Biochemist: How does a nanobody grip a surface where acidic side chains surround aromatic rings and exposed backbone? That is the problem at this site on a protein CutA homolog from Ecdysozoa.

The target is: MDRETTCLFSTGTHSVSYVTTPSDEVATKLAEGLLSQNLAACVNIIPGVKSVYKWEGKVNTDTEHMMIIKSRTSRLEDMTKWIRENHPYEVCEVISMPITQGNPPYLQWISDNVPPK

The starting nanobody is: DVQLVESGGGLVQPGGSLRLSCAASGFTSNKYVLGWFRQAPGKEREFIGAITLILNATFYAVSEWGRFTISRDNSKNTLYLQMNSLRPEDTAVYYCAAARFGPHRSQLEFDYWGQGTLVTVSS

Computed backbone of the complex, before any changes:
């Protein structure tokens, strides 16, 4: 089915964001805080993420949890600030990209749970 | 300077309970992690668990779940270790320690240590 049905949202109205955490409990508490602040509609938490990176001239390996956050693009600045202030890492990973297409009822649900600023 | 002072150790009978306290001060940010360790005579120091200052997220060594609970009183900067159903093998010096996560790392290096408080579990 093509997109003959009018979408209420332009491309990039909603975004997906990725955040790593040191444990399930940190990820869960950040997720609950984001929902309570109306800064995210849904957070998926994926355990068992192997993080490989260079630091101080050496390759390091960690096991982390990944948060996949669905929210409204216009709220990402506030969301990123809140995460930075509440994340236990000194410099936490928060990166985002726009959703170019999705299931219209789901995109509407994101908007219902994350009002514009 | 981060300073950590343990208290509450003592003699307790098997099956008993004890609550250890750690008065903590001197943090330069809210990104610290506070932990409990113990060292029995002739053994290496053993991690029990930790709690983050931000979020109060807790971490436990797998072997210690169920009997030991870590908590904090944020208003007093006090870390607690509640120990229940104590056994003679829990006899050890218990240490409070502090660490930070690196810039974005899950691994912790505990750089600050208290003096320790002795817990003896015997009849």
């Amino acid at each position: 089915m093509d997109r003959e049905t009018t979408c209420l949202f332009s491309t990039g109205t909603h975004s997906v964001s990725y955040v790593t955490t040191p444990s399930d409990e940190v990820a869960t508490k950040l997720a609950e805080g984001l929902l309570s602040q109306n800064l995210a509609a849904c957070v998926n938490i994926i355990p068992g993420v192997k993080s490989v990176y260079k630091w101080e001239g050496k390759v390091n390996t960690d096991t982390e949890h990944m948060m996949i956050i669905k929210s409204r693009t216009s709220r990402l600045e506030d969301m990123t600030k809140w995460i930075r202030e509440n994340h236990p890492y000194e410099v936490c990973e928060v990166i985002s990209m726009p959703i170019t297409q999705g299931n219209p009822p789901y995109l509407q649900w994101i908007s219902d749970n994350v009002p514009p600023k | 300077d981060v300073q950590l002072v343990e208290s509450g150790g003592g003699l307790v009978q098997p099956g008993g309970s004890l609550r250890l306290s750690c008065a903590a001060s001197g943090f330069t940010s809210n990104k610290y992690v506070l932990g409990w360790f113990r060292q029995a005579p002739g053994k290496e120091r053993e991690f029990i668990g930790a709690i983050t200052l931000i979020l109060n997220a807790t971490f436990y060594a797998v072997s210690e779940w169920g009997r030991f609970t870590i908590s904090r009183d944020n208003s007093k900067n006090t870390l607690y270790l509640q120990m229940n159903s104590l056994r003679p093998e829990d006899t050890a010096v218990y240490y409070c320690a502090a660490a930070r996560f690196g810039p974005h790392r899950s691994q912790l290096e505990f750089d600050y240590w208290g003096q320790g408080t002795l817990v003896t579990v015997s009849s």

Structural biologist: All structures and binding effects here are computational predictions, not measurements. Numbering runs sequentially along each chain, without an antibody scheme.

Biochemist: The binder's T52, in CDR2, grazes target P88, and R105, in CDR3, rests on target Y53. What does T52S/R105A do to affinity?

Structural biologist: Lowers it sharply, in the prediction, with no reliable placement of the binder. Both swaps trim side chains, so lost packing may be responsible.

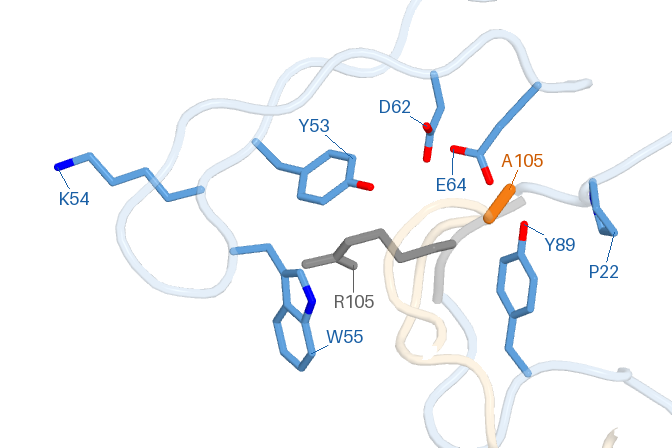
R105A near target Y53 and D62, with the old side chain gray, the new one orange and target residues blue. Dashes in these pictures mark polar contacts in a single prediction; the text follows the consensus of the predictions, so the two can differ.

Biochemist: Binder K31, in CDR1, hydrogen-bonds to the backbone of target R84 and H87 and touches P88. Binder F101 lies against target P22, P88 and Y89. Assume K31W/F101V: is binding predicted to drop?

Structural biologist: Yes, steeply, and no dependable pose emerges. Losing either the lysine's hydrogen bonds or the ring's broad contact could explain it.

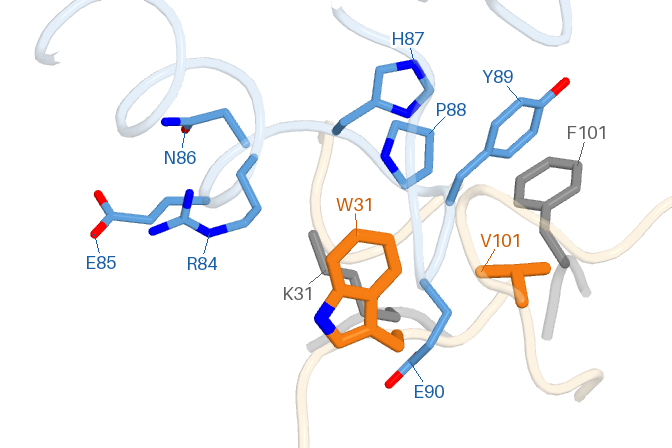
K31W/F101V overlaid on the earlier pose, with target R84, H87, P88 and Y89.

Biochemist: Binder N56 hydrogen-bonds through its backbone to target K29, and G102 brushes target E90. Would N56V/G102E hold on more firmly?

Structural biologist: No, far less firmly, as computed. The pose is uncertain, though a glutamate beside E90 would plausibly be repelled.

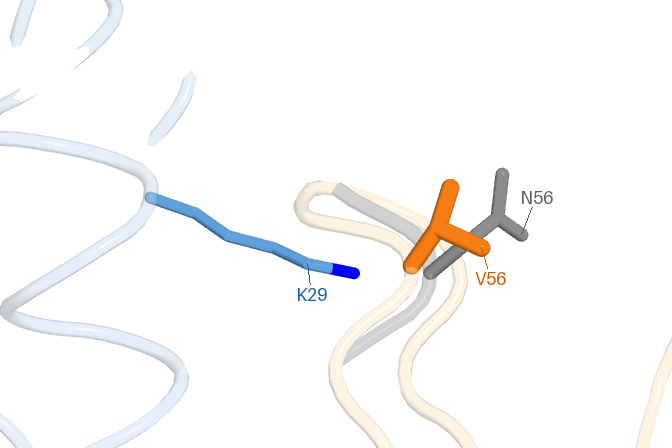
N56V overlaid on the earlier pose, beside target K29.

Biochemist: Binder T58 hydrogen-bonds to target E25 through both backbone and side chain. With T58A/R105P, which also replaces the arginine on target Y53, is binding tightened or loosened?

Structural biologist: Loosened, by the look of the prediction, and the placement is unsettled. Alanine lacks the hydroxyl and proline constrains the loop; either might matter.

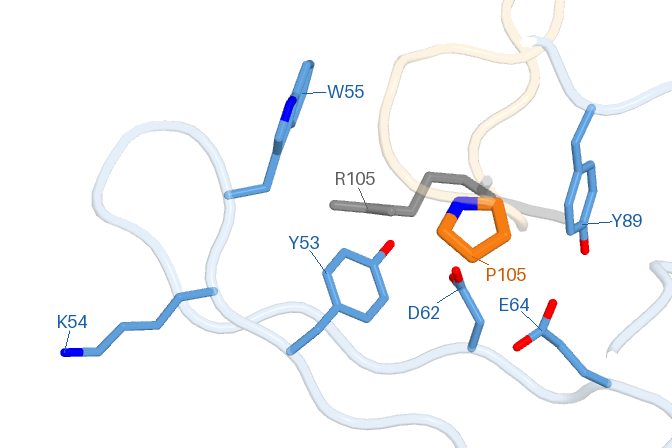
R105P overlaid on the earlier pose, near target Y53 and W55.

Biochemist: Binder N30 skims target E85, and P103 sits on target W55. Tell me what N30R/P103R does to affinity.

Structural biologist: Raises predicted affinity, making this the best design so far. R30 only grazes target E85 and N86, while R103 reaches W55 and V91. New hydrogen bonds join binder K31, G102 and S106 to target Y89, E90 and D62, respectively. Positive charge probably suits this acidic surface, and removing proline may free the loop, but neither swap is isolated.

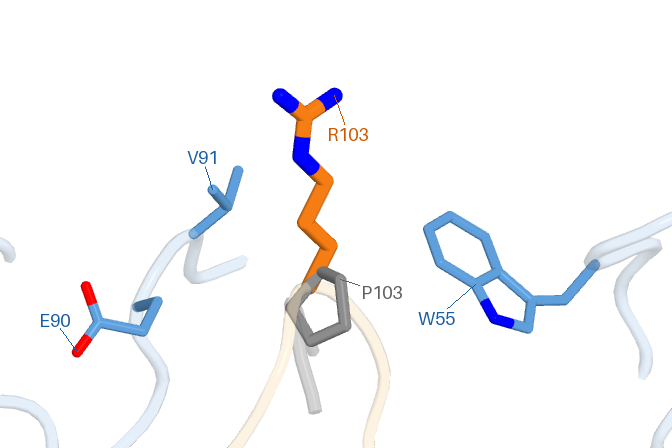
P103R with target W55, E90 and V91.

Biochemist: In that design, binder A57 nestles against target E25 and V26, and R105 lightly touches target D62, E64 and Y89. If A57D/R105Y is added, is binding predicted to drop?

Structural biologist: Yes, greatly, without a trustworthy pose. Adding an acid beside E25 and removing a cation near D62 and E64 both seem electrostatically costly.

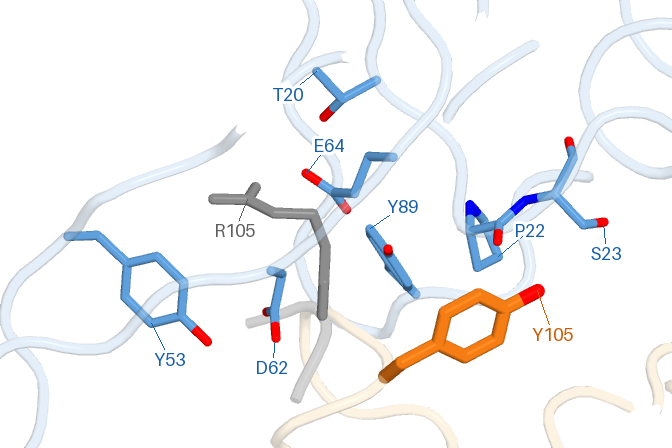
R105Y overlaid on the earlier pose, near target D62, E64 and Y89.

Biochemist: Would N56G/R103I grip more firmly? It changes the residue bonded to target K29 and the arginine on target W55 and V91.

Structural biologist: No, the modelled grip is weaker. Those contacts all survive, so they don't explain it. Lost charge or glycine's flexibility might.

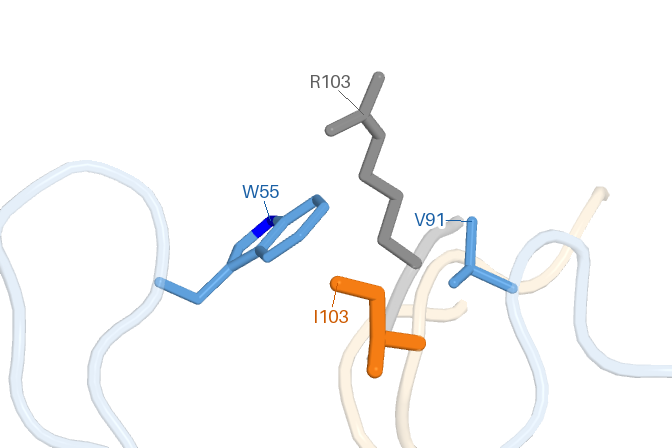
R103I with target W55 and V91.

Biochemist: Binder G102 pairs backbone to backbone with target E90. Does G102Y tighten or loosen binding?

Structural biologist: Tightens it, as predicted, and the swap is carried forward. Y102 keeps that bond, adds one to target V91's backbone, and lies against W55, E90 and V91. Binder R105 gains a backbone bond to target D62, though A57 leaves target V26. The ring probably covers surface that glycine leaves bare.

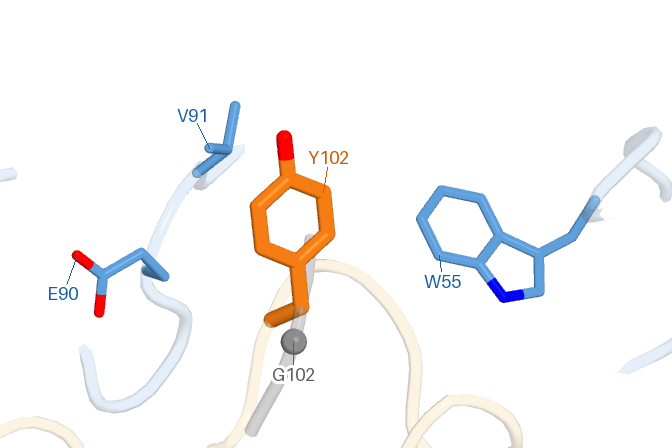
G102Y with target W55, E90 and V91.

Biochemist: Binder L55 tucks against target V26, K29 and L30, its backbone bonded to K29. Binder H104 touches target Y53 and hydrogen-bonds to E64. What does L55D/H104Y do to affinity?

Structural biologist: The computed affinity falls a long way, and no convincing pose remains. Aspartate likely suits that greasy helical patch poorly, and tyrosine may be too long to replace histidine.

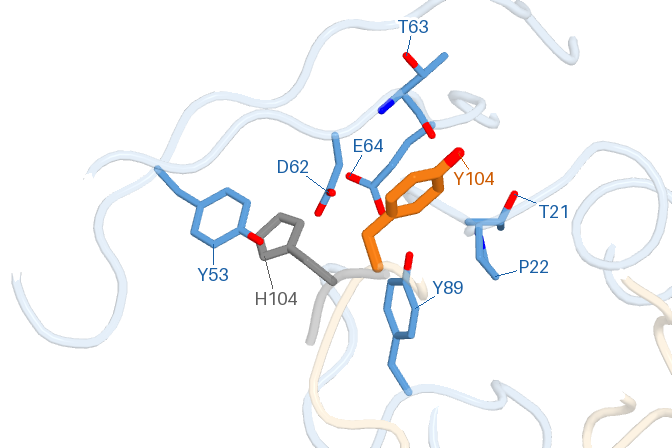
H104Y overlaid on the earlier pose, near target Y53 and E64.

Biochemist: Binder R103 now leans on target V91. Assume R103D alone: is binding predicted to drop?

Structural biologist: Yes. D103 touches target W55 and V91, and binder S106 gains contact with target D62, so packing seems adequate. Reversing the charge in an acidic neighborhood is the likelier cause, which also fits the result with isoleucine.

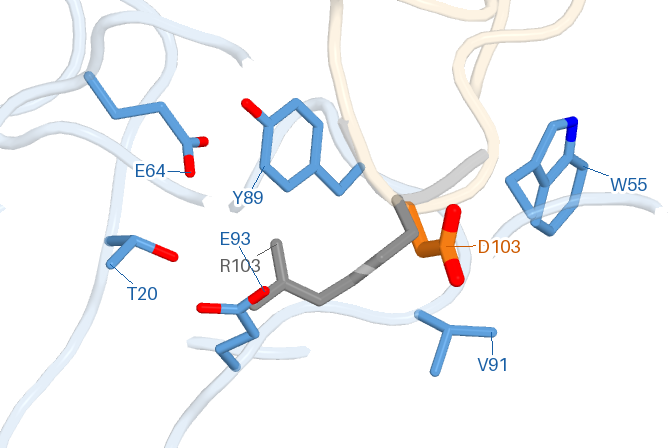
R103D with target W55, E64, V91 and E93.

Biochemist: Binder Y102 covers target W55, E90 and V91, while R105 touches and hydrogen-bonds to target P22 and D62. Would Y102F/R105G hold more firmly?

Structural biologist: No, less firmly, according to the prediction. F102 retains only its contacts with E90, and G105 merely brushes target D62 and Y89. Both positions lose contacts, so I can't divide the blame.

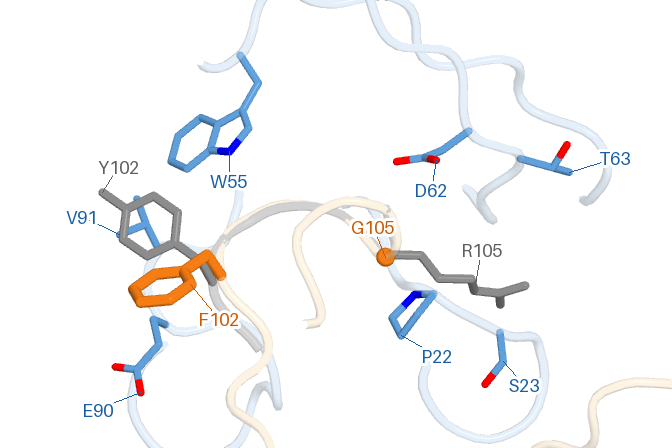
Y102F/R105G with target P22, W55, D62, E90 and V91.

Biochemist: Binder F101 rests on target P22, P88 and Y89 and pairs with E90's backbone; R105 still engages target P22 and D62. With F101W/R105K, is binding tightened or loosened?

Structural biologist: Tightened, as modelled, so this becomes the best design so far. W101 keeps the same partners. K105 keeps arginine's, and adds packing on target E64 and backbone bonds to E64 and Y89, although binder Y102 loses its packing against E90. A broader ring or a better-seated loop could be responsible.

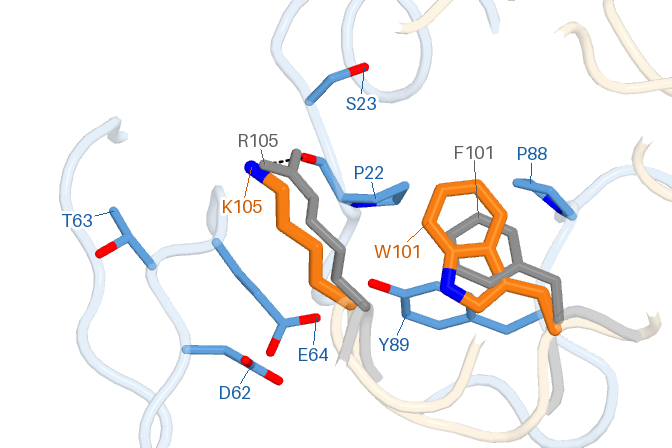
F101W/R105K with target P22, D62, E64, P88 and Y89.

Biochemist: Binder A57 touches target E25, and T58's backbone bonds to that glutamate. Tell me what A57R/T58R does to affinity.

Structural biologist: Lowers predicted affinity severely, leaving the pose unresolved. Despite the complementary charge, there may be too little room for arginines against this helix.

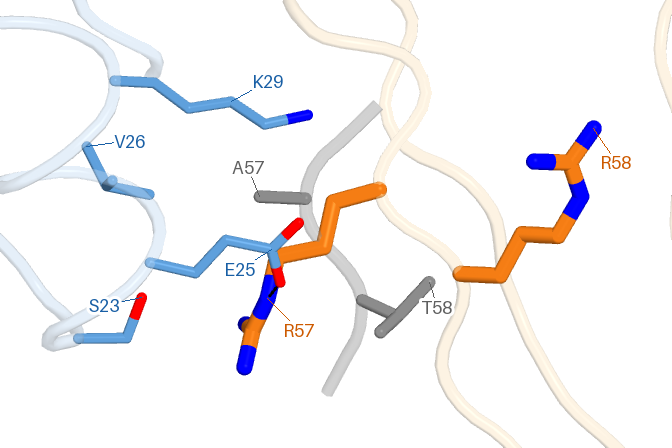
A57R/T58R with target S23, E25, V26 and K29.

Biochemist: Binder N56 now just skims target E25 and K29. Binder Y102 touches target V91 and pairs with the backbone of E90 and V91. Given N56Q/Y102R, is binding predicted to drop?

Structural biologist: Yes, even though Q56's backbone bonds to K29, and R102 keeps the pairing and adds a salt bridge to E90. Packing on V91 disappears, and binder K31 shifts its packing from target E90 to P88. Perhaps the ring is worth more than the salt bridge.

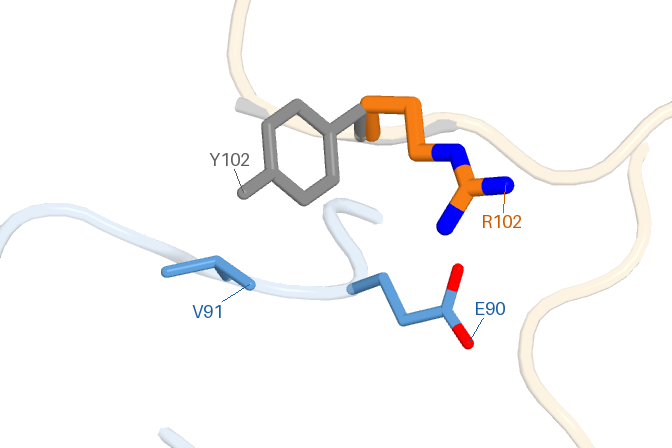
Y102R with target E90 and V91.

Biochemist: W101F/Y102G restores the starting residues where binder rings meet target P22, P88, Y89 and V91. Would it hold more firmly?

Structural biologist: No, the computed hold is far weaker. F101 keeps the same partners and the backbone pairing survives, but glycine doesn't pack against V91. Binder K31 and F59 also lose contact with target E90 and P22, respectively. This fits the earlier benefit of Y102, although position 101 may contribute.

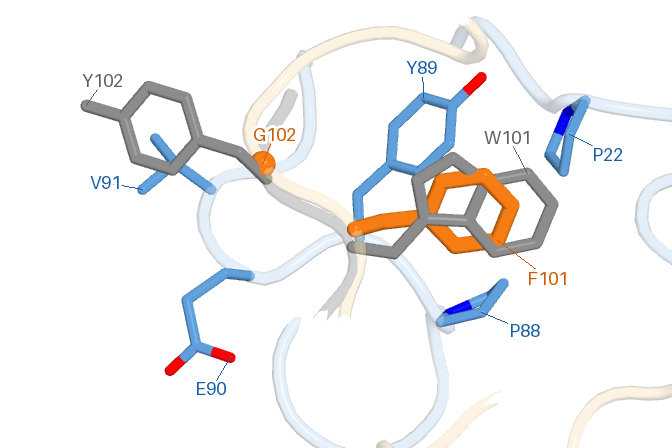
W101F/Y102G with target P22, P88, Y89, E90 and V91.

Biochemist: Binder H104 lies on target Y53 and hydrogen-bonds to E64. Does H104E tighten or loosen binding?

Structural biologist: Loosens it greatly, in the prediction. E104 still touches Y53, but sits close to target D62, E64 and E93, so repulsion is the likely cause. Binder K105 lets go of E64 and Q107 of Y53, and new hydrogen bonds from K105 and S106 apparently don't compensate.

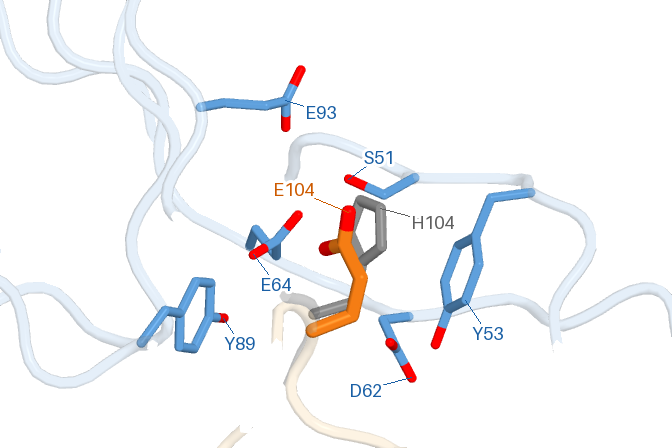
H104E with target Y53, D62, E64 and E93.

Biochemist: Which design is best overall?

Structural biologist: The one carrying N30R/F101W/G102Y/P103R/R105K, predicted to bind far better than the start, with a confidently modelled interface: DVQLVESGGGLVQPGGSLRLSCAASGFTSRKYVLGWFRQAPGKEREFIGAITLILNATFYAVSEWGRFTISRDNSKNTLYLQMNSLRPEDTAVYYCAAARWYRHKSQLEFDYWGQGTLVTVSS

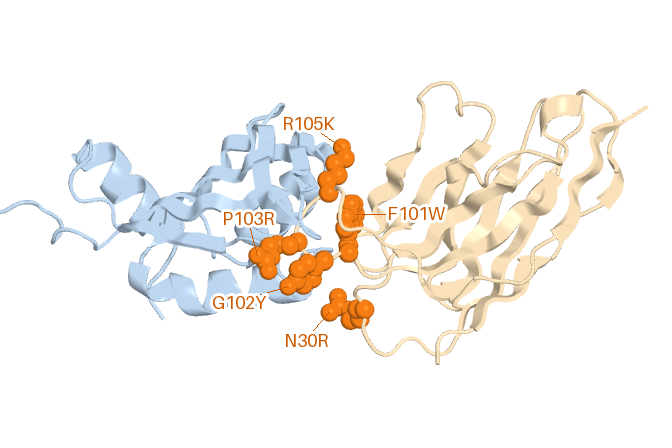
The final complex, target pale blue and binder pale orange, with side chains that differ from the start as orange spheres.

Biochemist: So what does this target want from a binder?

Structural biologist: The predictions favor a CDR3 that pairs its backbone with target E90 and V91, placing an aromatic ring at 101 against target P22, P88 and Y89, and tyrosine at 102 against V91. Around these, they favor R100 bridging to target E90, positive residues at 103 and 105, and histidine at 104 between target Y53 and E64.

Outside CDR3, they favor keeping K31 on the target's backbone, hydrophobic L55 on its helix, and small residues at 57 and 58, though that evidence comes from paired swaps. They most clearly disfavor acids at 103 and 104. Positive charge isn't enough, however: designs with arginine at 102, or at both 57 and 58, are also predicted to bind less well.